The starting design is a 116-residue nanobody with no reliably predicted way of sitting on its target, a MaoC domain protein dehydratase from Sulfolobaceae. All structures and outcomes here are computed, and none has been tested by experiment.

Target sequence: MEYKVGYKFTTKRRTITDADIILFAGLTGDWHPAHLDDIYAKNSIFGKRVAHGFLTLSILQGLLAQHKIVEDIIALLGINNVKFKSPVFVGDTIWSECEITDSRESKSRPNNFIVTIHCIGKKQDNSDVLEYEVIELMKY

Starting design: QLQLVESGGGLVQAGGSLRLSCTASGSTFIMGWFRQGPGKEREFVAYIIVESGTTYYADSVKGRFTISRDNAKNTLYLQMNSLKSEDTAVYYCAALAFFNDYDTVWGKGTRVTVSS

The predicted pose of the binder on its target:
């Protein structure tokens, strides 16, 4: 697959559910009441329970992993410049709009490419929820 | 260390308008308004995400209240129109200073009384 700088694509969408928040808390141990306690969250600035920032990032990465452009991934090398821009709540539908911003052949691994993908996570009102950049080792 | 100072409360007749202000002493990630009416629990009114300008409103105030912010003055506003007696409350400014900061910082409140 050719990894052309400037190639733009959009991931599939996914709706965030209460089950996602509960499962993520159980998996990660992040039981903070902002995510799990309606009484606590009602008295927070959000006025209701909010999804973990890392849950949102994890789901967006999962949607990216389903995209054809990354089907030949060898390894995720890094994540850069993660910015949480808006809260995500139960019922929000999220996706990413992405662009390949760098692509170079690996000097230590011929026929492998180090690809940088810049993504903006969106929700249904087209607002930005998260900005992130992934660096991936890809086979050609 | 983040401090919030509200102003602009007062007495107003039903149907009238009032603008509340809240000045923050430091940087904020999210700012918002809560209110507590006589004999009631404190309830959410509105918030704004400082960087993006994205807003959210409680259903009871949607269409009547507008939250906004002056970035240069580090000041949050609540424009309250078509005021009702049910809007009578102490209005509290609230903020989060940092991303992933779960501790909401509260102002001391400013009283709004809507007479019929």

Numbering runs sequentially along each chain rather than by an antibody scheme, and every swap is in the binder.

## Trial 1: position 52

Swapping S to V at position 52 seems to hurt predicted binding, so the starting design stays. A hydroxyl in the second binding loop gives way to a nonpolar branch, but neither design docks clearly enough for contacts to explain the loss.

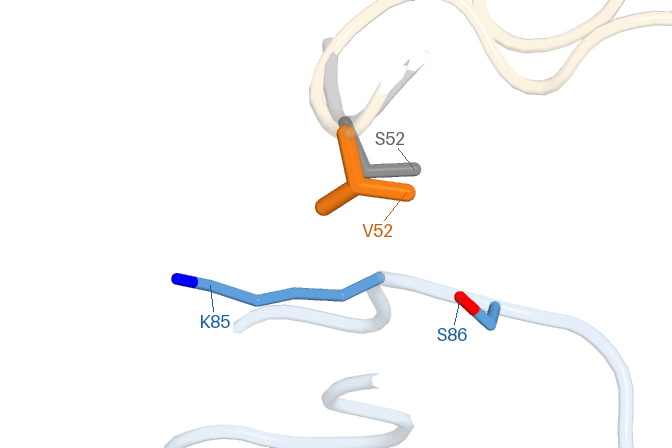
S to V at position 52, with the old side chain gray, the new one orange and target K85 and S86 blue. In every panel, a dashed line is a polar contact in that particular model; only those that persist from model to model count as bonds in the text.

## Trial 2: positions 54, 96 and 102

The mutant with T to R at position 54, L to I at 96 and Y to H at 102 should bind more avidly than the starting design, and becomes the best design so far. A defined pose emerges. R54 hydrogen-bonds to the backbone of target D125 and rests against S127. I96 meets the target's hydrophobic I45 and F46, while H102 touches and hydrogen-bonds to target H32. No single swap can be given the credit.

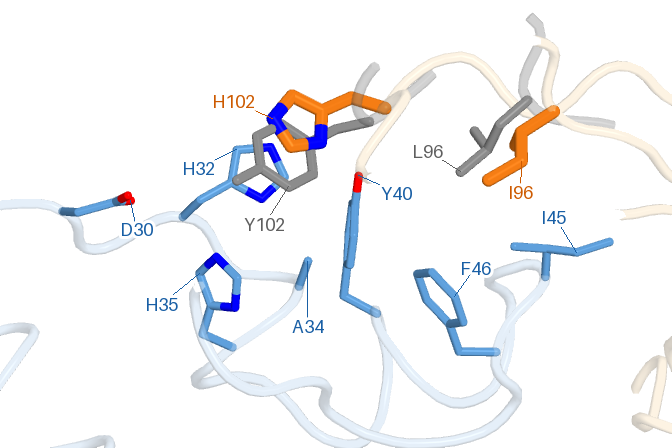
Y to H at 102 and L to I at 96, with target H32, I45 and F46.

## Trial 3: positions 30, 96 and 99

With I to W at position 30, I to L at 96 and F to W at 99, the binder's predicted hold is far weaker, and the swaps are dropped. I30 and I96 normally cover target I45 and F46, and F99 lies against target F84, S86 and P87. The variant has no dependable pose, perhaps because tryptophan is too bulky for one or both patches.

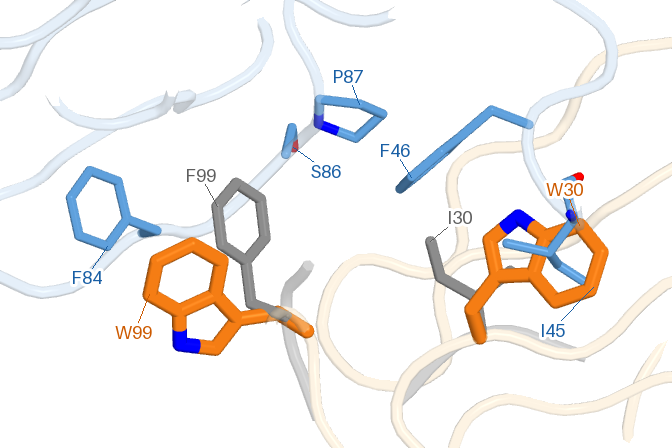
F to W at 99 and I to W at 30, overlaid on the earlier pose beside target I45, F46 and F84.

## Trial 4: positions 30 and 54

Introducing I to W at position 30 and R to L at 54 sharply decreases predicted affinity, so neither is kept. The pose again becomes uncertain. Tryptophan may crowd target I45 and F46, and leucine's side chain cannot donate a hydrogen bond to the backbone of target D125.

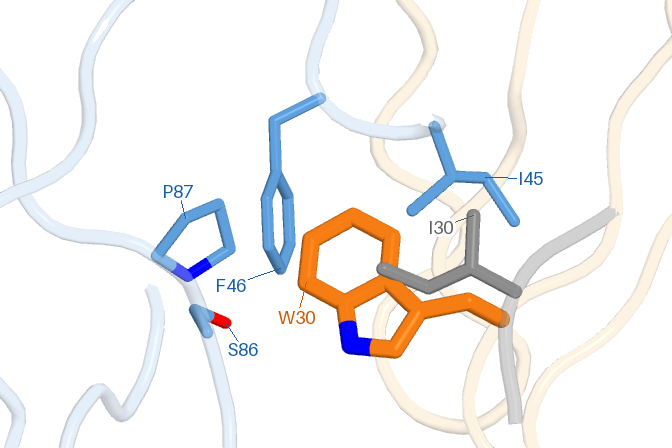
I to W at 30, with target I45, F46, S86 and P87.

## Trial 5: position 99

Carrying F to Y at position 99, the binder is predicted to be much like the best design so far, and F99 stays. Both rings lie against target F84, S86 and P87, suggesting that the hydroxyl fits but adds little.

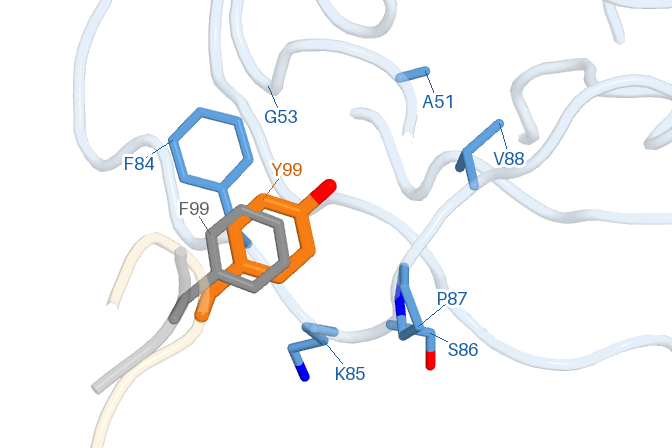
F to Y at 99, with target F84, S86 and P87.

## Trial 6: position 51

Swapping E to L at position 51 seems to hurt predicted binding badly, and E51 stays. The pose is no longer well defined, although E51 has no consistent partner on the target, so contacts do not explain the result. Its negative charge may complement target K83 and K85 from a distance.

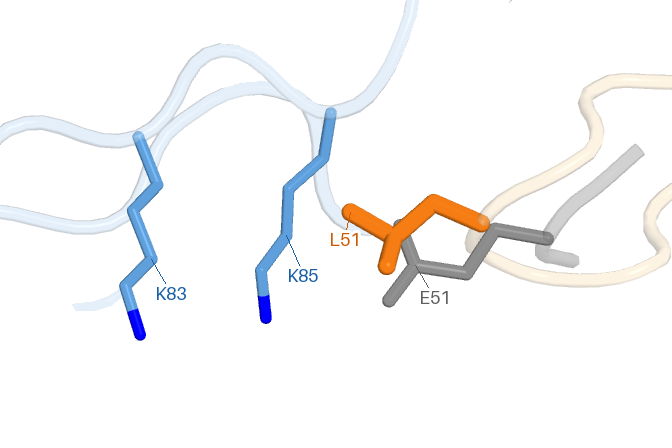
E to L at 51, with target K83 and K85.

## Trial 7: positions 30, 51 and 96

The mutant with I to V at position 30, E to D at 51 and I to L at 96 should bind about as well as the best design so far, which stands. V30 and L96 still cover target I45 and F46, D51 grazes target K85, and binder I49 leaves target S86. These conservative swaps preserve hydrophobicity and charge, which may be why they are tolerated.

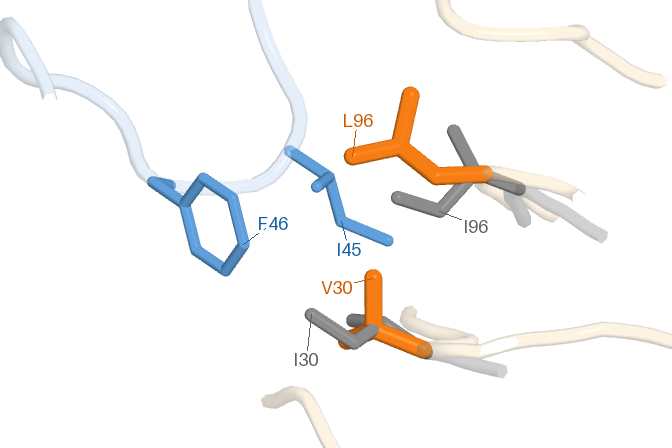
I to V at 30 and I to L at 96, with target I45 and F46.

## Trial 8: positions 51, 94 and 96

With E to D at position 51, A to V at 94 and I to V at 96, the modelled hold is essentially unchanged, and nothing is carried forward. V94 meets target I45 more fully than alanine does, while V96 keeps that partner but loses target F46. Gain and loss may cancel. D51 finds no regular partner.

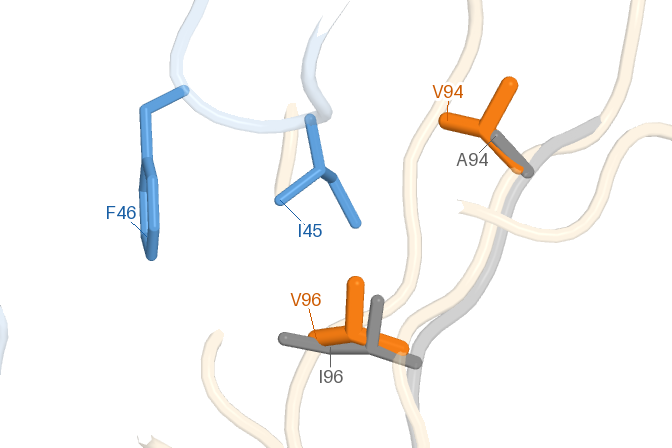
I to V at 96 and A to V at 94, with target I45 and F46.

## Trial 9: position 100

Introducing N to L at position 100 increases predicted affinity, and the swap is kept. In the third binding loop, polar N100 only brushes target F46 and G53, whereas leucine settles against target F46, V50 and H52. Burying more nonpolar surface is the likely benefit.

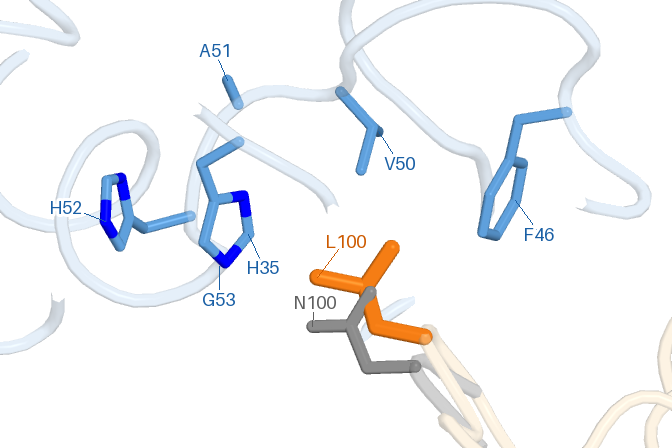
N to L at 100, with target F46, V50 and H52.

## Trial 10: positions 56, 95 and 99

Carrying Y to H at position 56, A to I at 95 and F to Y at 99, the binder is expected to be far weaker than the best design so far, which stands. No clear pose remains. Y56's hydrogen bond to target D125 may be lost, or isoleucine may not fit where A95 skims target I45. Y99 is a less likely cause, being neutral in trial 5, although that design lacks L100.

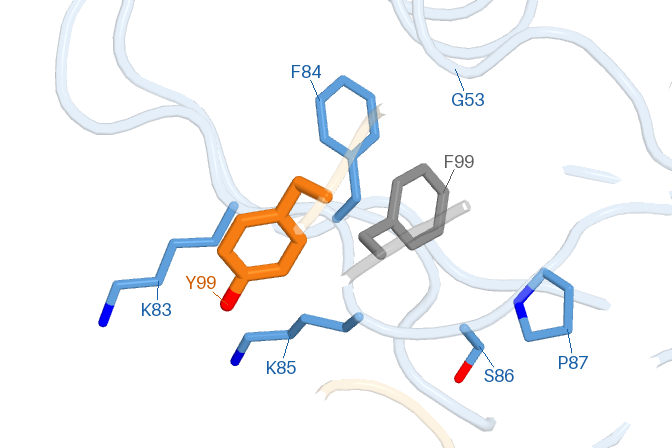
F to Y at 99, with target F84, K85 and S86.

## Trial 11: positions 49, 96 and 99

Swapping I to D at position 49, I to H at 96 and F to Y at 99 seems to hurt predicted binding greatly, and the set is discarded. The variant cannot be placed reliably. Polar groups replace nonpolar ones where I49 meets target S86 and I96 meets target I45 and F46, and burying them may be costly.

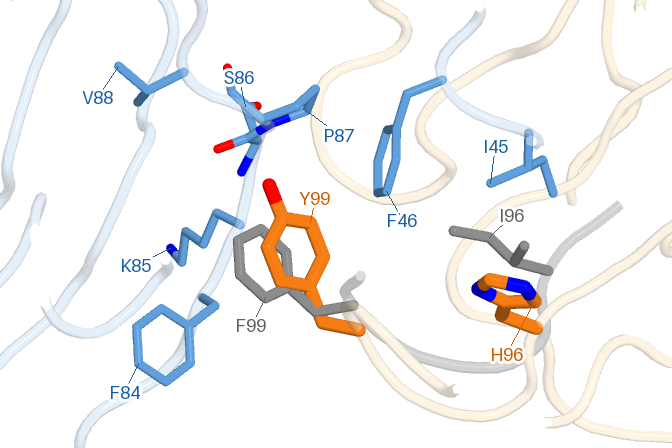
F to Y at 99 and I to H at 96, with target I45, F46, F84 and S86.

## Trial 12: positions 56, 94 and 100

The mutant with Y to H at position 56, A to W at 94 and L to V at 100 should bind far less avidly than the best design so far, and is dropped. Its docking is unresolved. Tryptophan may overfill A94's space beside target I45, valine may fall short of L100's partners, or histidine may miss Y56's bond to target D125.

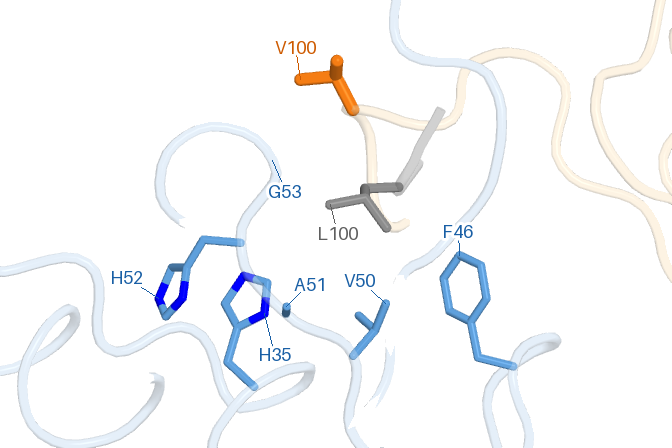
L to V at 100, overlaid on the earlier pose beside target F46, V50 and H52.

## Trial 13: positions 32 and 99

With G to N at position 32 and F to N at 99, the computed hold is much weaker, so neither is kept. There is no convincing pose. N32 adds bulk where glycine just reaches target I45, and N99 removes the ring lying on target F84 and S86. Either could be responsible.

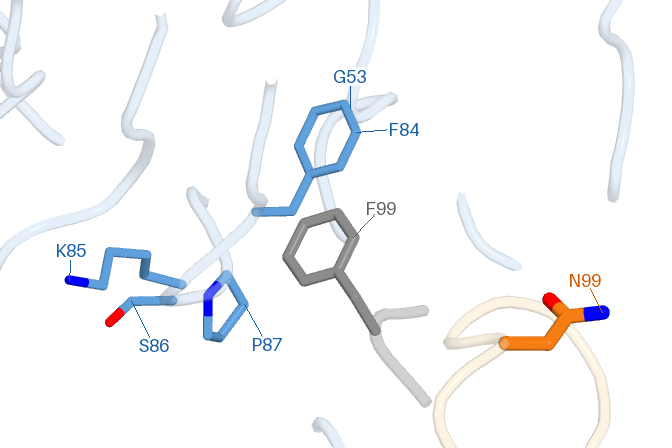
F to N at 99, overlaid on the earlier pose beside target F84 and S86.

## Trial 14: positions 29, 30 and 99

Introducing F to E at position 29, I to V at 30 and F to I at 99 increases predicted affinity, and all three are kept. Where F29 leans on target K85, E29 forms a salt bridge with target K83, and binder E51 now pairs with K85. V30 retains target I45 and F46 but loses P87, while I99 spans target F84, K85 and S86. Binder L100 trades target F46 and V50 for F84, and binder I49 leaves target S86. Matching acids to lysines plausibly helps, though the swaps are not separated.

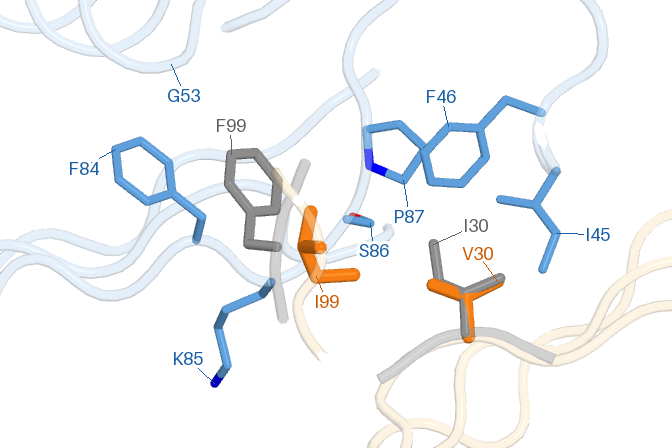
F to I at 99 and I to V at 30, with target I45, F46, F84 and K85.

## Trial 15: position 54

Carrying R to K at position 54, the binder is predicted to be about equal to the best design so far, and R54 stays. Lysine keeps the hydrogen bond to the backbone of target D125 but loses target S127, suggesting that the latter contact matters little.

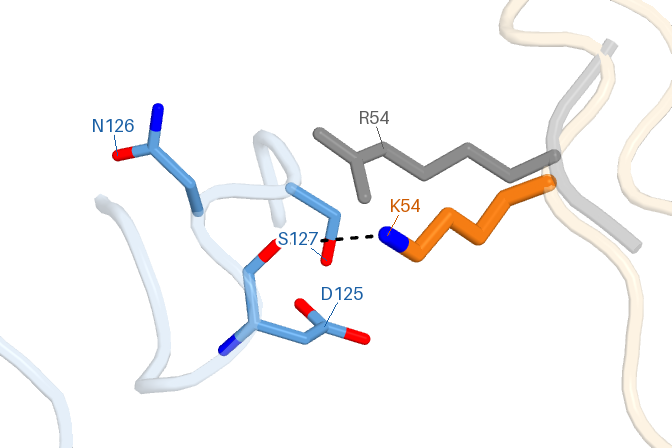
R to K at 54, with target D125, N126 and S127.

## Trial 16: positions 56 and 104

Swapping Y to E at position 56 and T to P at 104 seems to help predicted binding, and both are kept. The local contacts do not explain why. E56 replaces a hydrogen bond to target D125 with a nearby like charge. P104 gives up threonine's bond to the backbone of target I45 and only grazes target N43 and I45.

The gain may come from resettling elsewhere. Binder F44 meets target F46, binder H102 meets target A34, and binder D103 hydrogen-bonds to target Y40. Meanwhile, H102 loses a backbone hydrogen bond with Y40, and binder A94 leaves target I45.

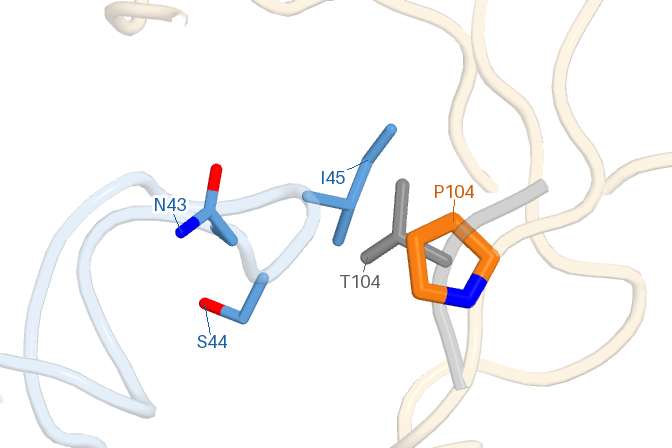
T to P at 104, with target N43, S44 and I45.

## Trial 17: positions 30, 99 and 104

With V to I at position 30, I to L at 99 and P to E at 104, the predicted hold is far weaker, and the swaps are dropped. Yet I30 keeps valine's partners, L99 adds target F46, and E104 lies against target S44 and I45, hydrogen-bonding to the latter's backbone. Binder E51 gains a salt bridge to target K83, and binder R54 exchanges its hydrogen bond to target D125's backbone for a salt bridge.

Binder F44 and H102 do lose target F46 and A34, respectively, and proline's rigidity may be missed, but the contacts do not clearly explain so large a fall.

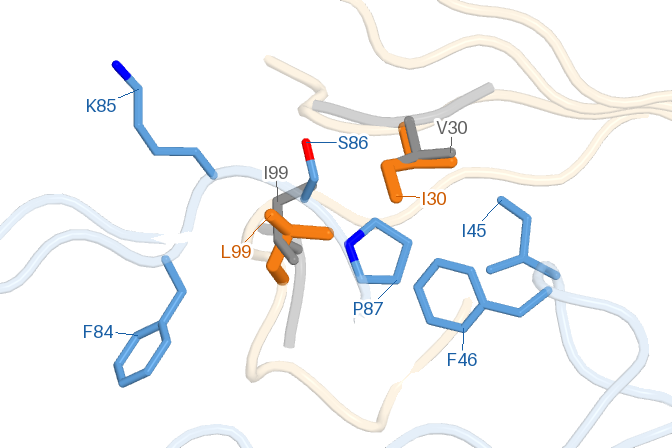
I to L at 99 and V to I at 30, with target I45, F46 and F84.

## Trial 18: position 100

Introducing L to P at position 100 decreases predicted affinity, so L100 stays. Proline keeps target F84 but loses target G53, probably because it has less reach, and its ring may also strain the loop.

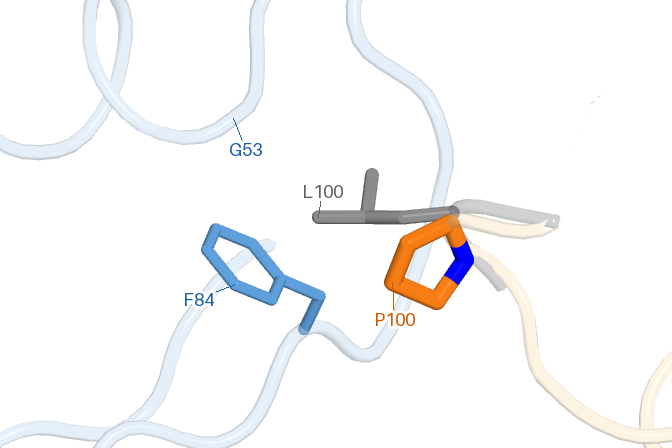
L to P at 100, with target G53 and F84.

## What the predictions favor

The best design overall comes from trial 16. It is predicted to bind far better than the starting design, with moderate confidence in its interface.

Final design: QLQLVESGGGLVQAGGSLRLSCTASGSTEVMGWFRQGPGKEREFVAYIIVESGRTEYADSVKGRFTISRDNAKNTLYLQMNSLKSEDTAVYYCAAIAFILDHDPVWGKGTRVTVSS

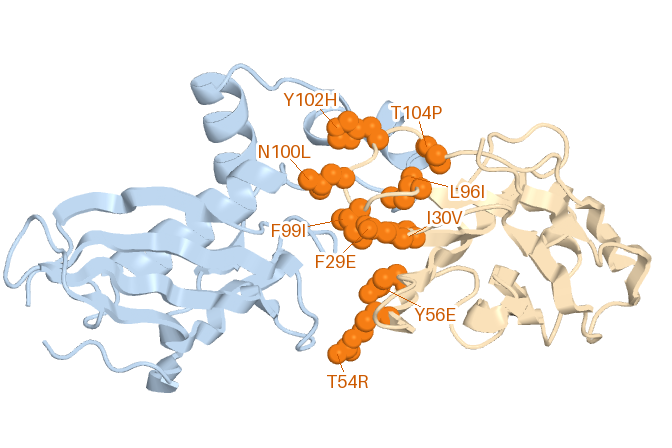
The final complex, with the target pale blue, the binder pale orange and side chains that differ from the start as orange spheres.

The predictions favor hydrophobic cover over two target patches. Around target I45 and F46, binder positions 30 and 96 suit medium-sized aliphatic side chains, supported by the binder's aromatic F34, F44 and Y47. Around target F84 to S86 lie binder I49, I99 and L100. Leucine at 100 is the only gain traced to a single swap. Position 99 accepts isoleucine, phenylalanine or tyrosine in at least some backgrounds.

At the edges, the predictions favor acids at binder positions 29 and 51 facing target K83 and K85, and arginine or lysine at 54 reaching the backbone of target D125. Binder H102 sits against target H32 and A34, and binder D103 bonds to target Y40. The binder's E56 and P104 are supported only as a pair.

Single swaps argue against leucine at 51, proline at 100 and, in the starting design, valine at 52. Combined swaps warn, less specifically, against tryptophan at 30, 94 or 99, added bulk at 32 or 95, histidine at 56, and strongly polar replacements at 49, 96 or 99.